The target is a CHC2-type zinc finger protein from Rhodanobacteraceae.

Target sequence: MRGPSGIDVEVSAPVRCATPLDVVLCRLVGARPSANGWRADCPVGHSSRGSLSICERDDGAVMLHCFAGCSAADVVASAGLTLANLFPSRPRNDSPEDRRAARAAFRSAAWGAALGVLAMESTVIEIAAETIARGEPMTPDDMGRVHLATNRIRDAREVLHGR

Starting binder sequence: GPEFSREDFREDADELREIIRALRRLDMSDELRGILIERQEVRIEALENAPEPNDRLVRSTRRSIARLRRIVELARRR

Co-folded model of the target and the binder:
């Protein structure tokens, strides 16, 4: 029986120029890009994976929608945030410098999340390979965990390529 | 300084490519071998396409290289 307990790789703290979107994404599990924003696991903890839709308005505010019907307040509280975290401290400004900083912060946060997944899930796969190399048996549950790690690594790869 | 450079990324990526060649020759299930190789290919992509130096990426890569070399040694003993 083998599965990694949590790894020491920490979800990175918000960068100095972090937008509300960056702050929210740092608090969510399974966050991945989608056509119009992001999808993630709802932090309320119901059984549907990927049930939370996240997108950014033009003014920088974050919109959340849980397809299981959770309220925005419950989602935000379960993620350890407040509703105020969904809104910029002041109106989004059109300065080219601020837009460049926001884009750079977004890319940095997405890369950091992807690298965290890669580090966490690679340990699972490498332990499994070492077990097999020693001639030791693996349970179906252990192989299931390896497949999950592989899927998560493929999702992280999309983030590294796509942005 | 303690920071890693692009040259470190390239050297580690080259070492991972050598490890991939060794992994291809291992006597282990096609599925697990493929998964292990795919993981290293993703790691190489991260090293080569990182927008800026990343010390955490280099350190985790070098820990994995050490582990992968051990896996190759264990498997070769059959």
């Amino acid at each position: 029986m083998r599965g990694p307990s949590g790894i020491d790789v920490e979800v990175s703290a918000p960068v100095r120029c972090a937008t509300p979107l960056d702050v929210v994404l740092c608090r969510l599990v399974g966050a991945r890009p989608s056509a119009n924003g992001w999808r993630a696991d709802c932090p309320v903890g119901h059984s549907s994976r990927g049930s939370l839709s996240i997108c950014e308005r033009d003014d920088g505010a974050v919109m959340l929608h849980c397809f299981a019907g959770c309220s925005a307040a419950d989602v935000v509280a379960s993620a350890g945030l407040t509703l105020a975290n969904l809104f910029p401290s002041r109106p989004r400004n059109d300065s080219p410098e601020d837009r460049r900083a926001a884009r750079a912060a977004f890319r940095s946060a997405a890369w950091g999340a992807a690298l965290g997944v890669l580090a966490m899930e690679s340990t699972v796969i490498e332990i499994a390979a070492e077990t097999i190399a020693r001639g030791e048996p693996m349970t179906p549950d252990d192989m299931g965990r390896v497949h999950l790690a592989t899927n998560r690594i493929r999702d992280a790869r999309e983030v590294l390529h796509g942005r | 300084g303690p920071e890693f450079s692009r040259e470190d990324f390239r050297e580690d990526a080259d070492e991972l490519r050598e490890i991939i060649r060794a992994l291809r020759r291992l006597d282990m299930s096609d599925e697990l071998r493929g998964i292990l190789i795919e993981r290293q290919e993703v790691r190489i992509e991260a090293l080569e396409n990182a927008p800026e130096p990343n010390d955490r990426l280099v350190r985790s890569t070098r820990r994995s290289i050490a582990r992968l070399r051990r896996i190759v040694e264990l498997a070769r003993r059959r």

All structures and binding changes here are computed by a model, not measured.

## Ala75Phe

Binder Ala75 only grazes target Ala133. How does Ala75Phe affect the predicted favourability of binding?

It drops sharply, and the model finds no reliable bound arrangement. The large ring may be hard to accommodate in this version of the interface. The starting design remains the running best.

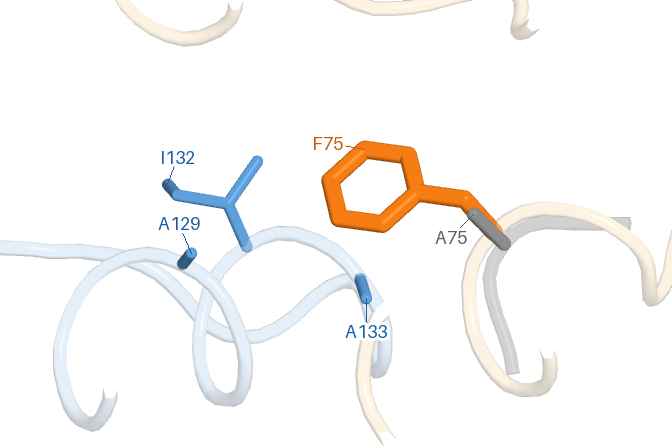
Ala75Phe is overlaid on the earlier pose near target Ala129, Ile132 and Ala133, with the old side chain gray, the new one orange and target residues blue. Throughout, dashed lines are the polar contacts of just the one model drawn; the text counts only contacts that most of the models share.

## Glu38His, Ala50Ser, Ser64Glu

Binder Glu38 forms a salt bridge with target Arg154, Ala50 rests on target Trp111, and Ser64 hydrogen-bonds to target Glu126. Do these mutations tighten or loosen the modelled complex?

They loosen it greatly, leaving its geometry uncertain, and are dropped. Losing the salt bridge or crowding target Glu126 with a longer side chain could each contribute.

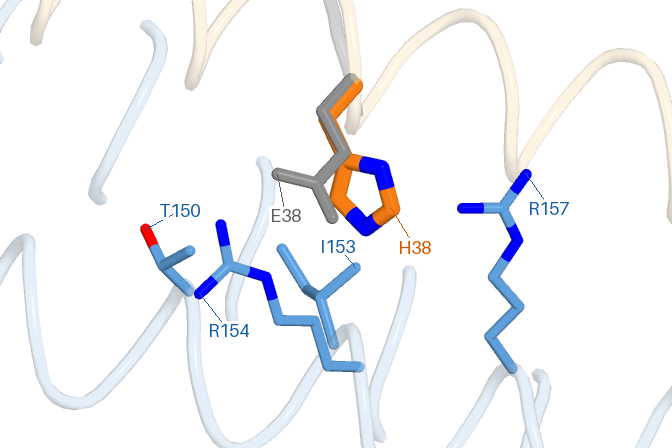
Glu38His is overlaid on the earlier pose near target Ile153, Arg154 and Arg157.

## Leu36Gln, Pro51Asp, Leu57Ala

Binder Leu36, Pro51 and Leu57 lie against target Ala129, Trp111 and Leu115, respectively. Is the prediction a gain, a loss or no change?

A large loss, with no dependable placement of the binder, so none is kept. Three nonpolar contacts turn polar or shrink at once, which may remove too much hydrophobic packing.

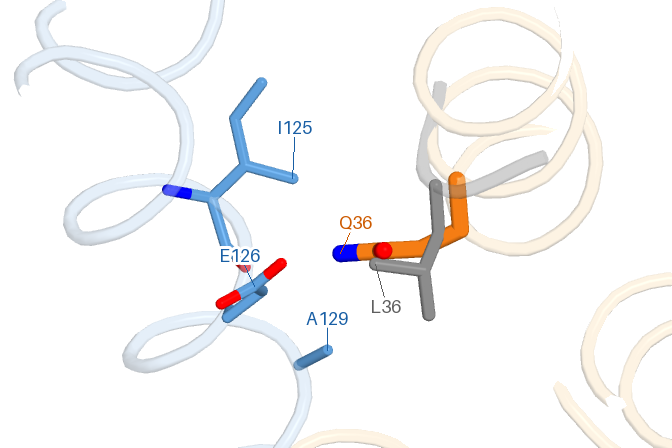
Leu36Gln is overlaid on the earlier pose near target Ile125, Glu126 and Ala129.

## Leu36Asn, Gln40Lys, Pro51Ile

Binder Leu36 meets target Ala129, Gln40 brushes target Glu126, and Pro51 sits on target Trp111. How do these mutations alter the predicted interaction?

It is greatly diminished, and the variant, which the model cannot place reliably, is discarded. Replacing proline may loosen the binder's loop, though no mutation can be singled out.

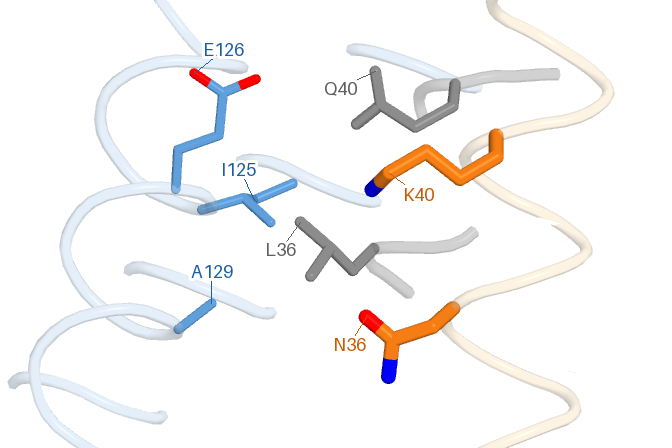
Leu36Asn and Gln40Lys are overlaid on the earlier pose near target Ile125, Glu126 and Ala129.

## Leu32Met

Binder Leu32 nestles against target Ala129 and Ile132. Does Leu32Met help, hurt or leave predicted binding alone?

It helps, giving a new running best. Met32 keeps both contacts and also reaches target Ile125, Ala128 and Val146. Its flexible, unbranched chain probably fits this hydrophobic patch better.

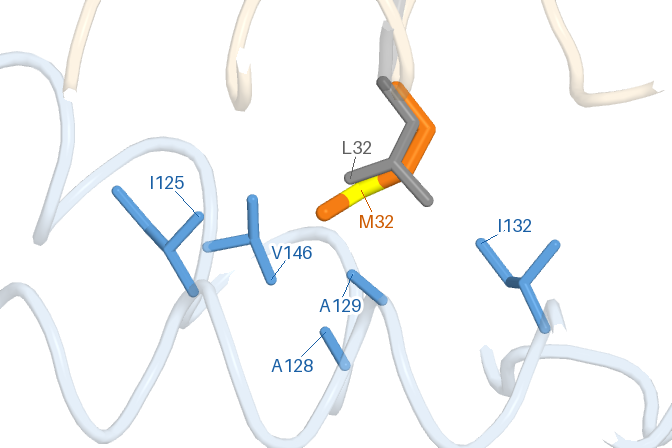
Leu32Met is shown with target Ile125, Ala128, Ala129, Ile132 and Val146.

## Arg43Lys, Ala46Ser, Arg78Lys

Binder Arg43 hydrogen-bonds to target Ser122 and pairs with target Glu126. Ala46 skims target Trp111, Leu115 and Leu160. Arg78 lies along target Ala133 and Arg134, bonding to the former's backbone. What happens to the computed favourability of binding?

It falls steeply, with no trustworthy complex, and the running best stands. Lysine preserves the charge but may not reproduce arginine's hydrogen bonds, and serine adds polarity beside nonpolar residues.

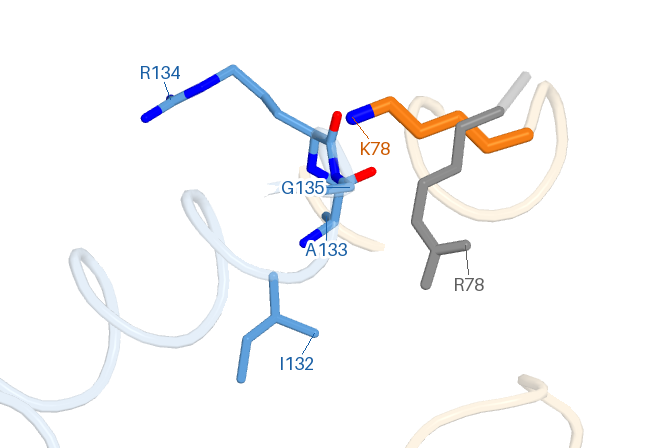
Arg78Lys is overlaid on the earlier pose near target Ile132, Ala133 and Arg134.

## Glu31His, Arg70Glu, Leu74Glu

Binder Glu31 hydrogen-bonds to target His147, Arg70 pairs with target Glu130, and Leu74 touches target Ala133. Is the modelled complex tighter or looser with these mutations?

Looser, so they are left behind. His31 only skims target Met143 and His147, Glu70 has no lasting partner, and Glu74 rests on target Ala133 and Arg134. The lost hydrogen bond and salt bridge are plausible causes.

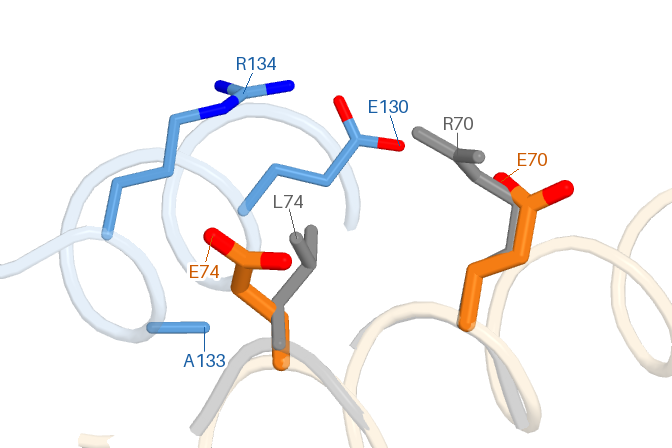
Leu74Glu and Arg70Glu are shown with target Glu130, Ala133 and Arg134.

## Arg39Ile, Ala46Ile, Ala75Leu

Binder Arg39 bonds to the backbone of target Leu118 and contacts that residue, Ser122 and Ile153. Ala46 grazes target Trp111, Leu115 and Leu160, while Ala75 now rests on target Ala133. Gain, loss or no change in predicted binding?

A gain, and all three enter the running best. Ile39 meets target Ser122, Ile125, Thr150 and Ile153, Ile46 presses on target Trp111 and Leu160, and Leu75 stays on target Ala133. Hydrophobic side chains probably suit these largely nonpolar surfaces, though the credit cannot be divided.

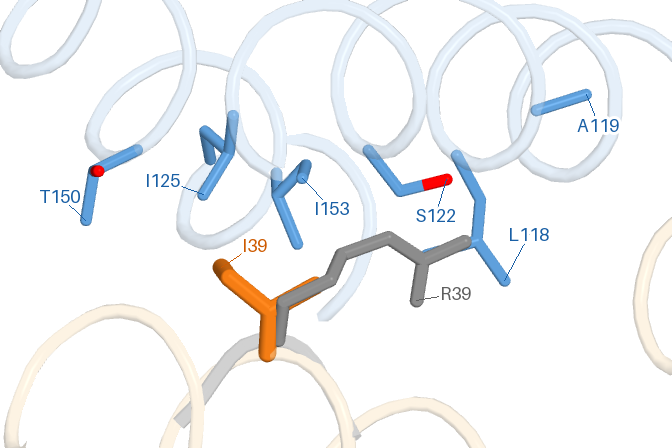
Arg39Ile is shown with target Leu118, Ser122, Ile125, Thr150 and Ile153.

## Leu36Tyr, Ser64Arg, Arg78Phe

Binder Leu36 touches target Glu126 and Ala129, Ser64 hydrogen-bonds to target Glu126, and Arg78 bonds to the backbone of target Ile132. How does the modelled interaction respond?

It is severely diminished, no convincing complex emerges, and the variant is set aside. Tyrosine and arginine may overcrowd the area around target Glu126, and phenylalanine's side chain cannot supply the hydrogen bond.

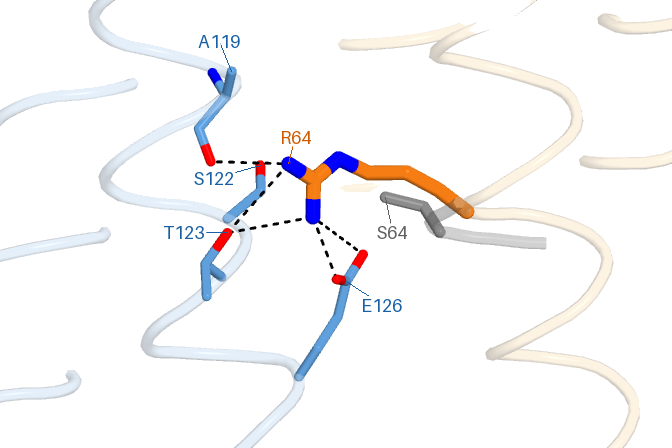
Ser64Arg is overlaid on the earlier pose near target Ser122, Thr123 and Glu126.

## Glu11Arg, Ile46Ala, Leu75Phe

Binder Glu11 has no stable target contact, Ile46 leans on target Trp111 and Leu160, and Leu75 on target Ala133. Are these mutations predicted to help, hurt or be neutral?

They help, and this variant becomes the running best. Arg11 stays off the target and Ala46 again only grazes it, while Phe75 covers target Ile132 as well as Ala133. Binder Val42 regains contact with target Leu118, and Leu68 meets target Glu126.

Phe75 fared badly in the starting design, so its effect apparently depends on other positions. The contacts do not show which mutation drives this gain.

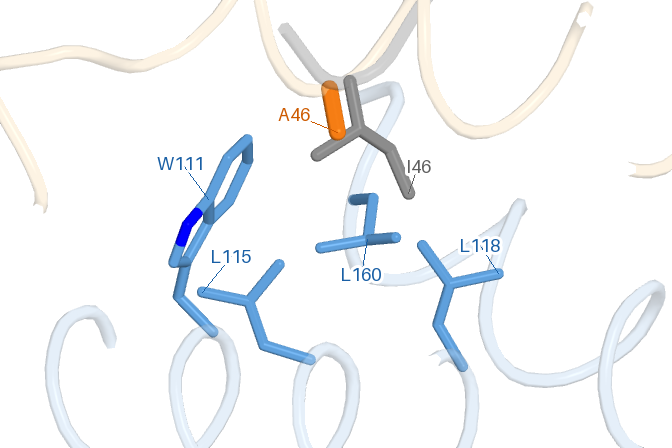
Ile46Ala is shown with target Trp111, Leu115, Leu118 and Leu160.

## Ile35Met, Glu38Arg, Asn49Phe

Binder Ile35 contacts target Ile125 and Thr150, Glu38 pairs with target Arg154, and Asn49 has no steady partner. Which way does the predicted favourability of binding move?

It goes down, and the running best is retained. Met35 trades target Ile125 for Val146, and Phe49 merely brushes target Trp111. Arg38 loses the salt bridge and sits near target Arg157, making charge repulsion a likely contributor.

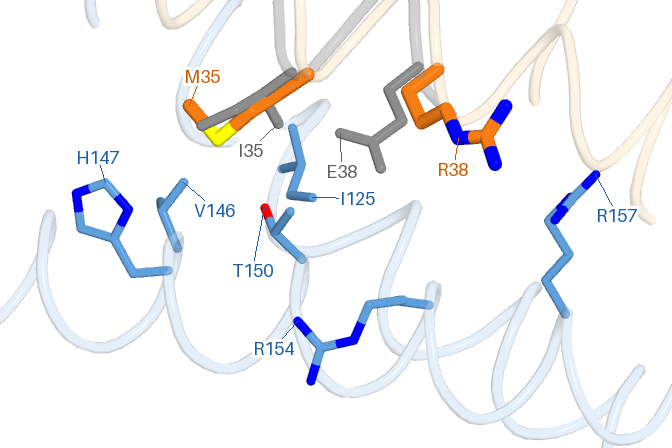
Ile35Met and Glu38Arg are shown with target Ile125, Val146, Thr150, Arg154 and Arg157.

## Glu31Ala, Ile39Leu, Arg67Asn

Binder Glu31 hydrogen-bonds to target His147, Ile39 sits among target Ser122, Ile125 and Ile153, and Arg67 pairs with target Glu126. Does the modelled complex tighten or loosen?

Neither to any clear degree, so the mutations are not adopted. Ala31 loses contact, Leu39 keeps isoleucine's partners, and Asn67 hydrogen-bonds to target Glu126. Unless the effects cancel, the bond to target His147 seems dispensable.

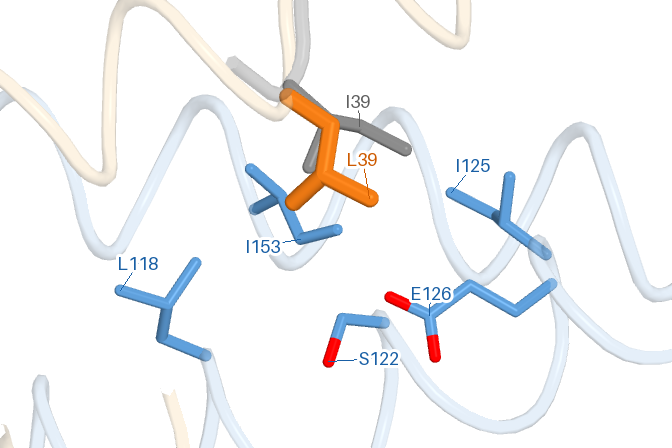
Ile39Leu is shown with target Ser122, Ile125 and Ile153.

## Val42Ile

Binder Val42 fits against target Leu118, Ile153 and Arg157. Does the model give Val42Ile a gain, a loss or no change?

Essentially no change, and valine stays. Ile42 keeps target Ile153 and Arg157 but loses Leu118, so the extra carbon seems to add no useful packing.

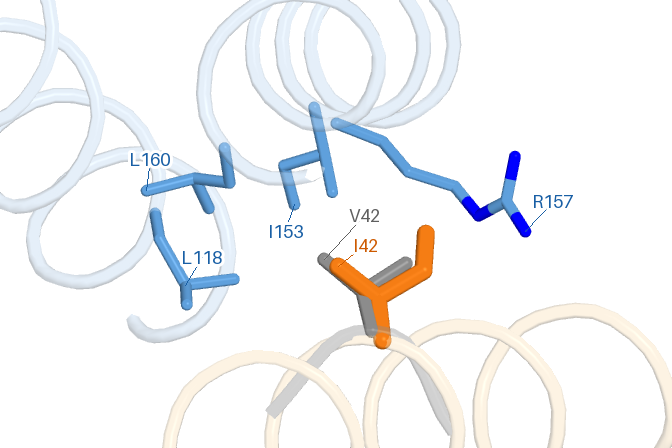
Val42Ile is shown with target Leu118, Ile153, Arg157 and Leu160.

## Leu36Lys, Ile71Val, Arg78Lys

Binder Leu36 touches target Ala129, and Ile71 spans target Glu126, Ala129 and Glu130. Arg78 bonds to the backbone of target Ile132 and rests on Ala133. How is the predicted interaction altered?

It is much diminished, with no credible bound structure, and nothing is carried forward. Adding charge and removing bulk around target Ala129 may spoil the packing. Every variant replacing Arg78 has fared badly, though always alongside other mutations.

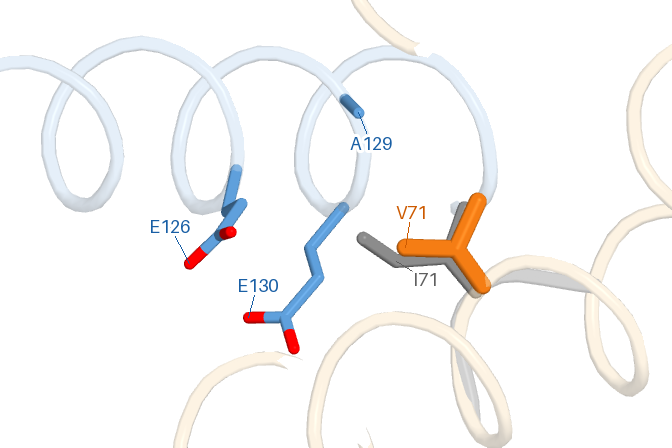
Ile71Val is overlaid on the earlier pose near target Glu126, Ala129 and Glu130.

## Phe75Ile

Binder Phe75 covers target Ile132 and Ala133. Does Phe75Ile help or hurt in the model, or is it neutral?

It is roughly neutral, and phenylalanine remains. Ile75 touches only target Ala133, while binder Arg67 gains a salt bridge to target Glu130. An aromatic ring appears unnecessary here.

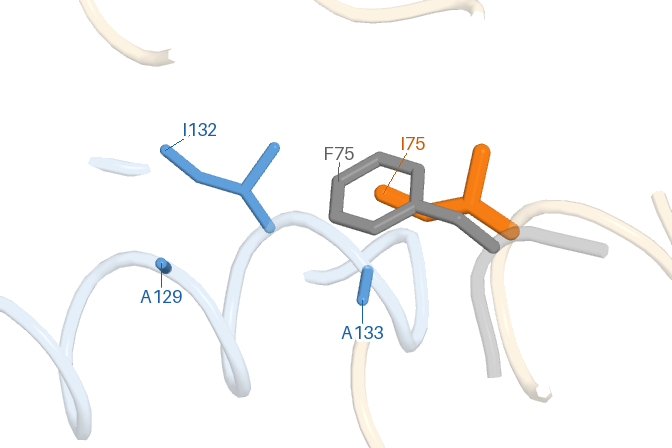
Phe75Ile is shown with target Ala129, Ile132 and Ala133.

## Leu36Asn

Binder Leu36 rests on target Ala129. How does Leu36Asn alone affect the computed favourability of binding?

It is about the same, and leucine is kept. Asn36 only skims target Ile125, Glu126 and Ala129, but binder Met28 reaches target Ala129 and Gln40 hydrogen-bonds to target Glu126, perhaps compensating. The earlier losses therefore cannot simply be blamed on replacing Leu36.

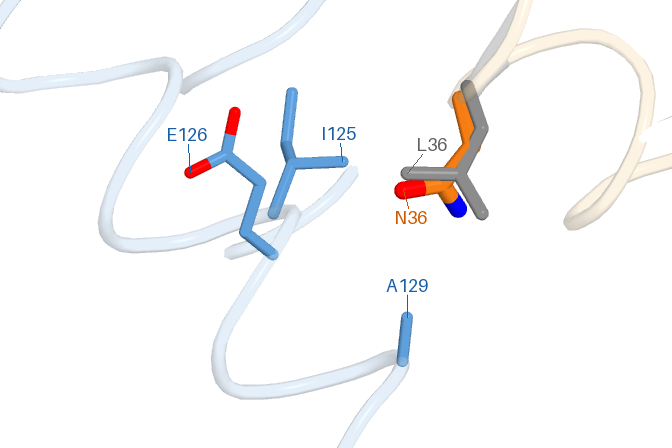
Leu36Asn is shown with target Ile125, Glu126 and Ala129.

## The overall best

The best design carries Glu11Arg, Leu32Met, Arg39Ile and Ala75Phe. It is predicted to bind far better than the starting design, with a confidently modelled interface.

Final binder sequence: GPEFSREDFRRDADELREIIRALRRLDMSDEMRGILIEIQEVRIEALENAPEPNDRLVRSTRRSIARLRRIVELFRRR

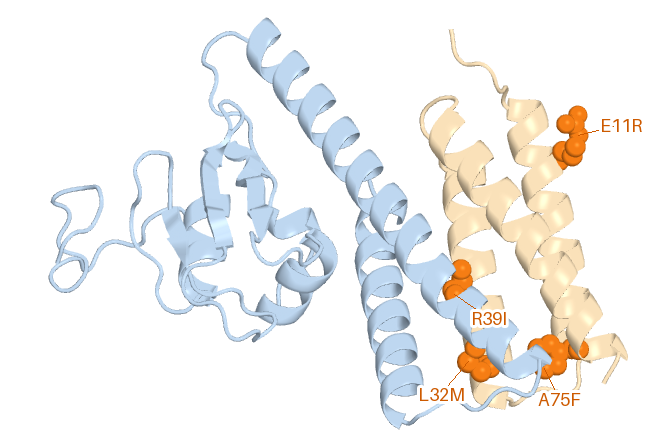
The final complex shows the target in pale blue and the binder in pale orange, with side chains that differ from the start as orange spheres.

## What does this target want from a binder?

The predictions favor hydrophobic side chains along the binder's second helix, at 32, 35, 39 and 42, facing target Leu118, Ile125, Ala129, Ile132 and Ile153. Methionine at 32 is the only improvement isolated by a single mutation. Isoleucine or leucine appears to serve at 39, and valine or isoleucine at 42. On the third helix, Ile71, Leu74 and Phe75 cover the area around target Ala129 to Ala133. Isoleucine does about as well at 75, where bulk is tolerated only in some backgrounds.

Around this core, the model favors complementary charges: binder Glu38 and Glu45 facing target Arg154 and Arg157, and binder Arg43, Arg67 and Arg70 facing target Glu126 and Glu130. Binder Glu31, Leu36 and Arg67 appear to have some latitude.

The predictions argue against reversing the charge at binder 38 or 70, enlarging Ser64, or replacing Arg43, Pro51, Leu57 or Arg78. Each of these cautions is tentative, because it rests on variants carrying several mutations.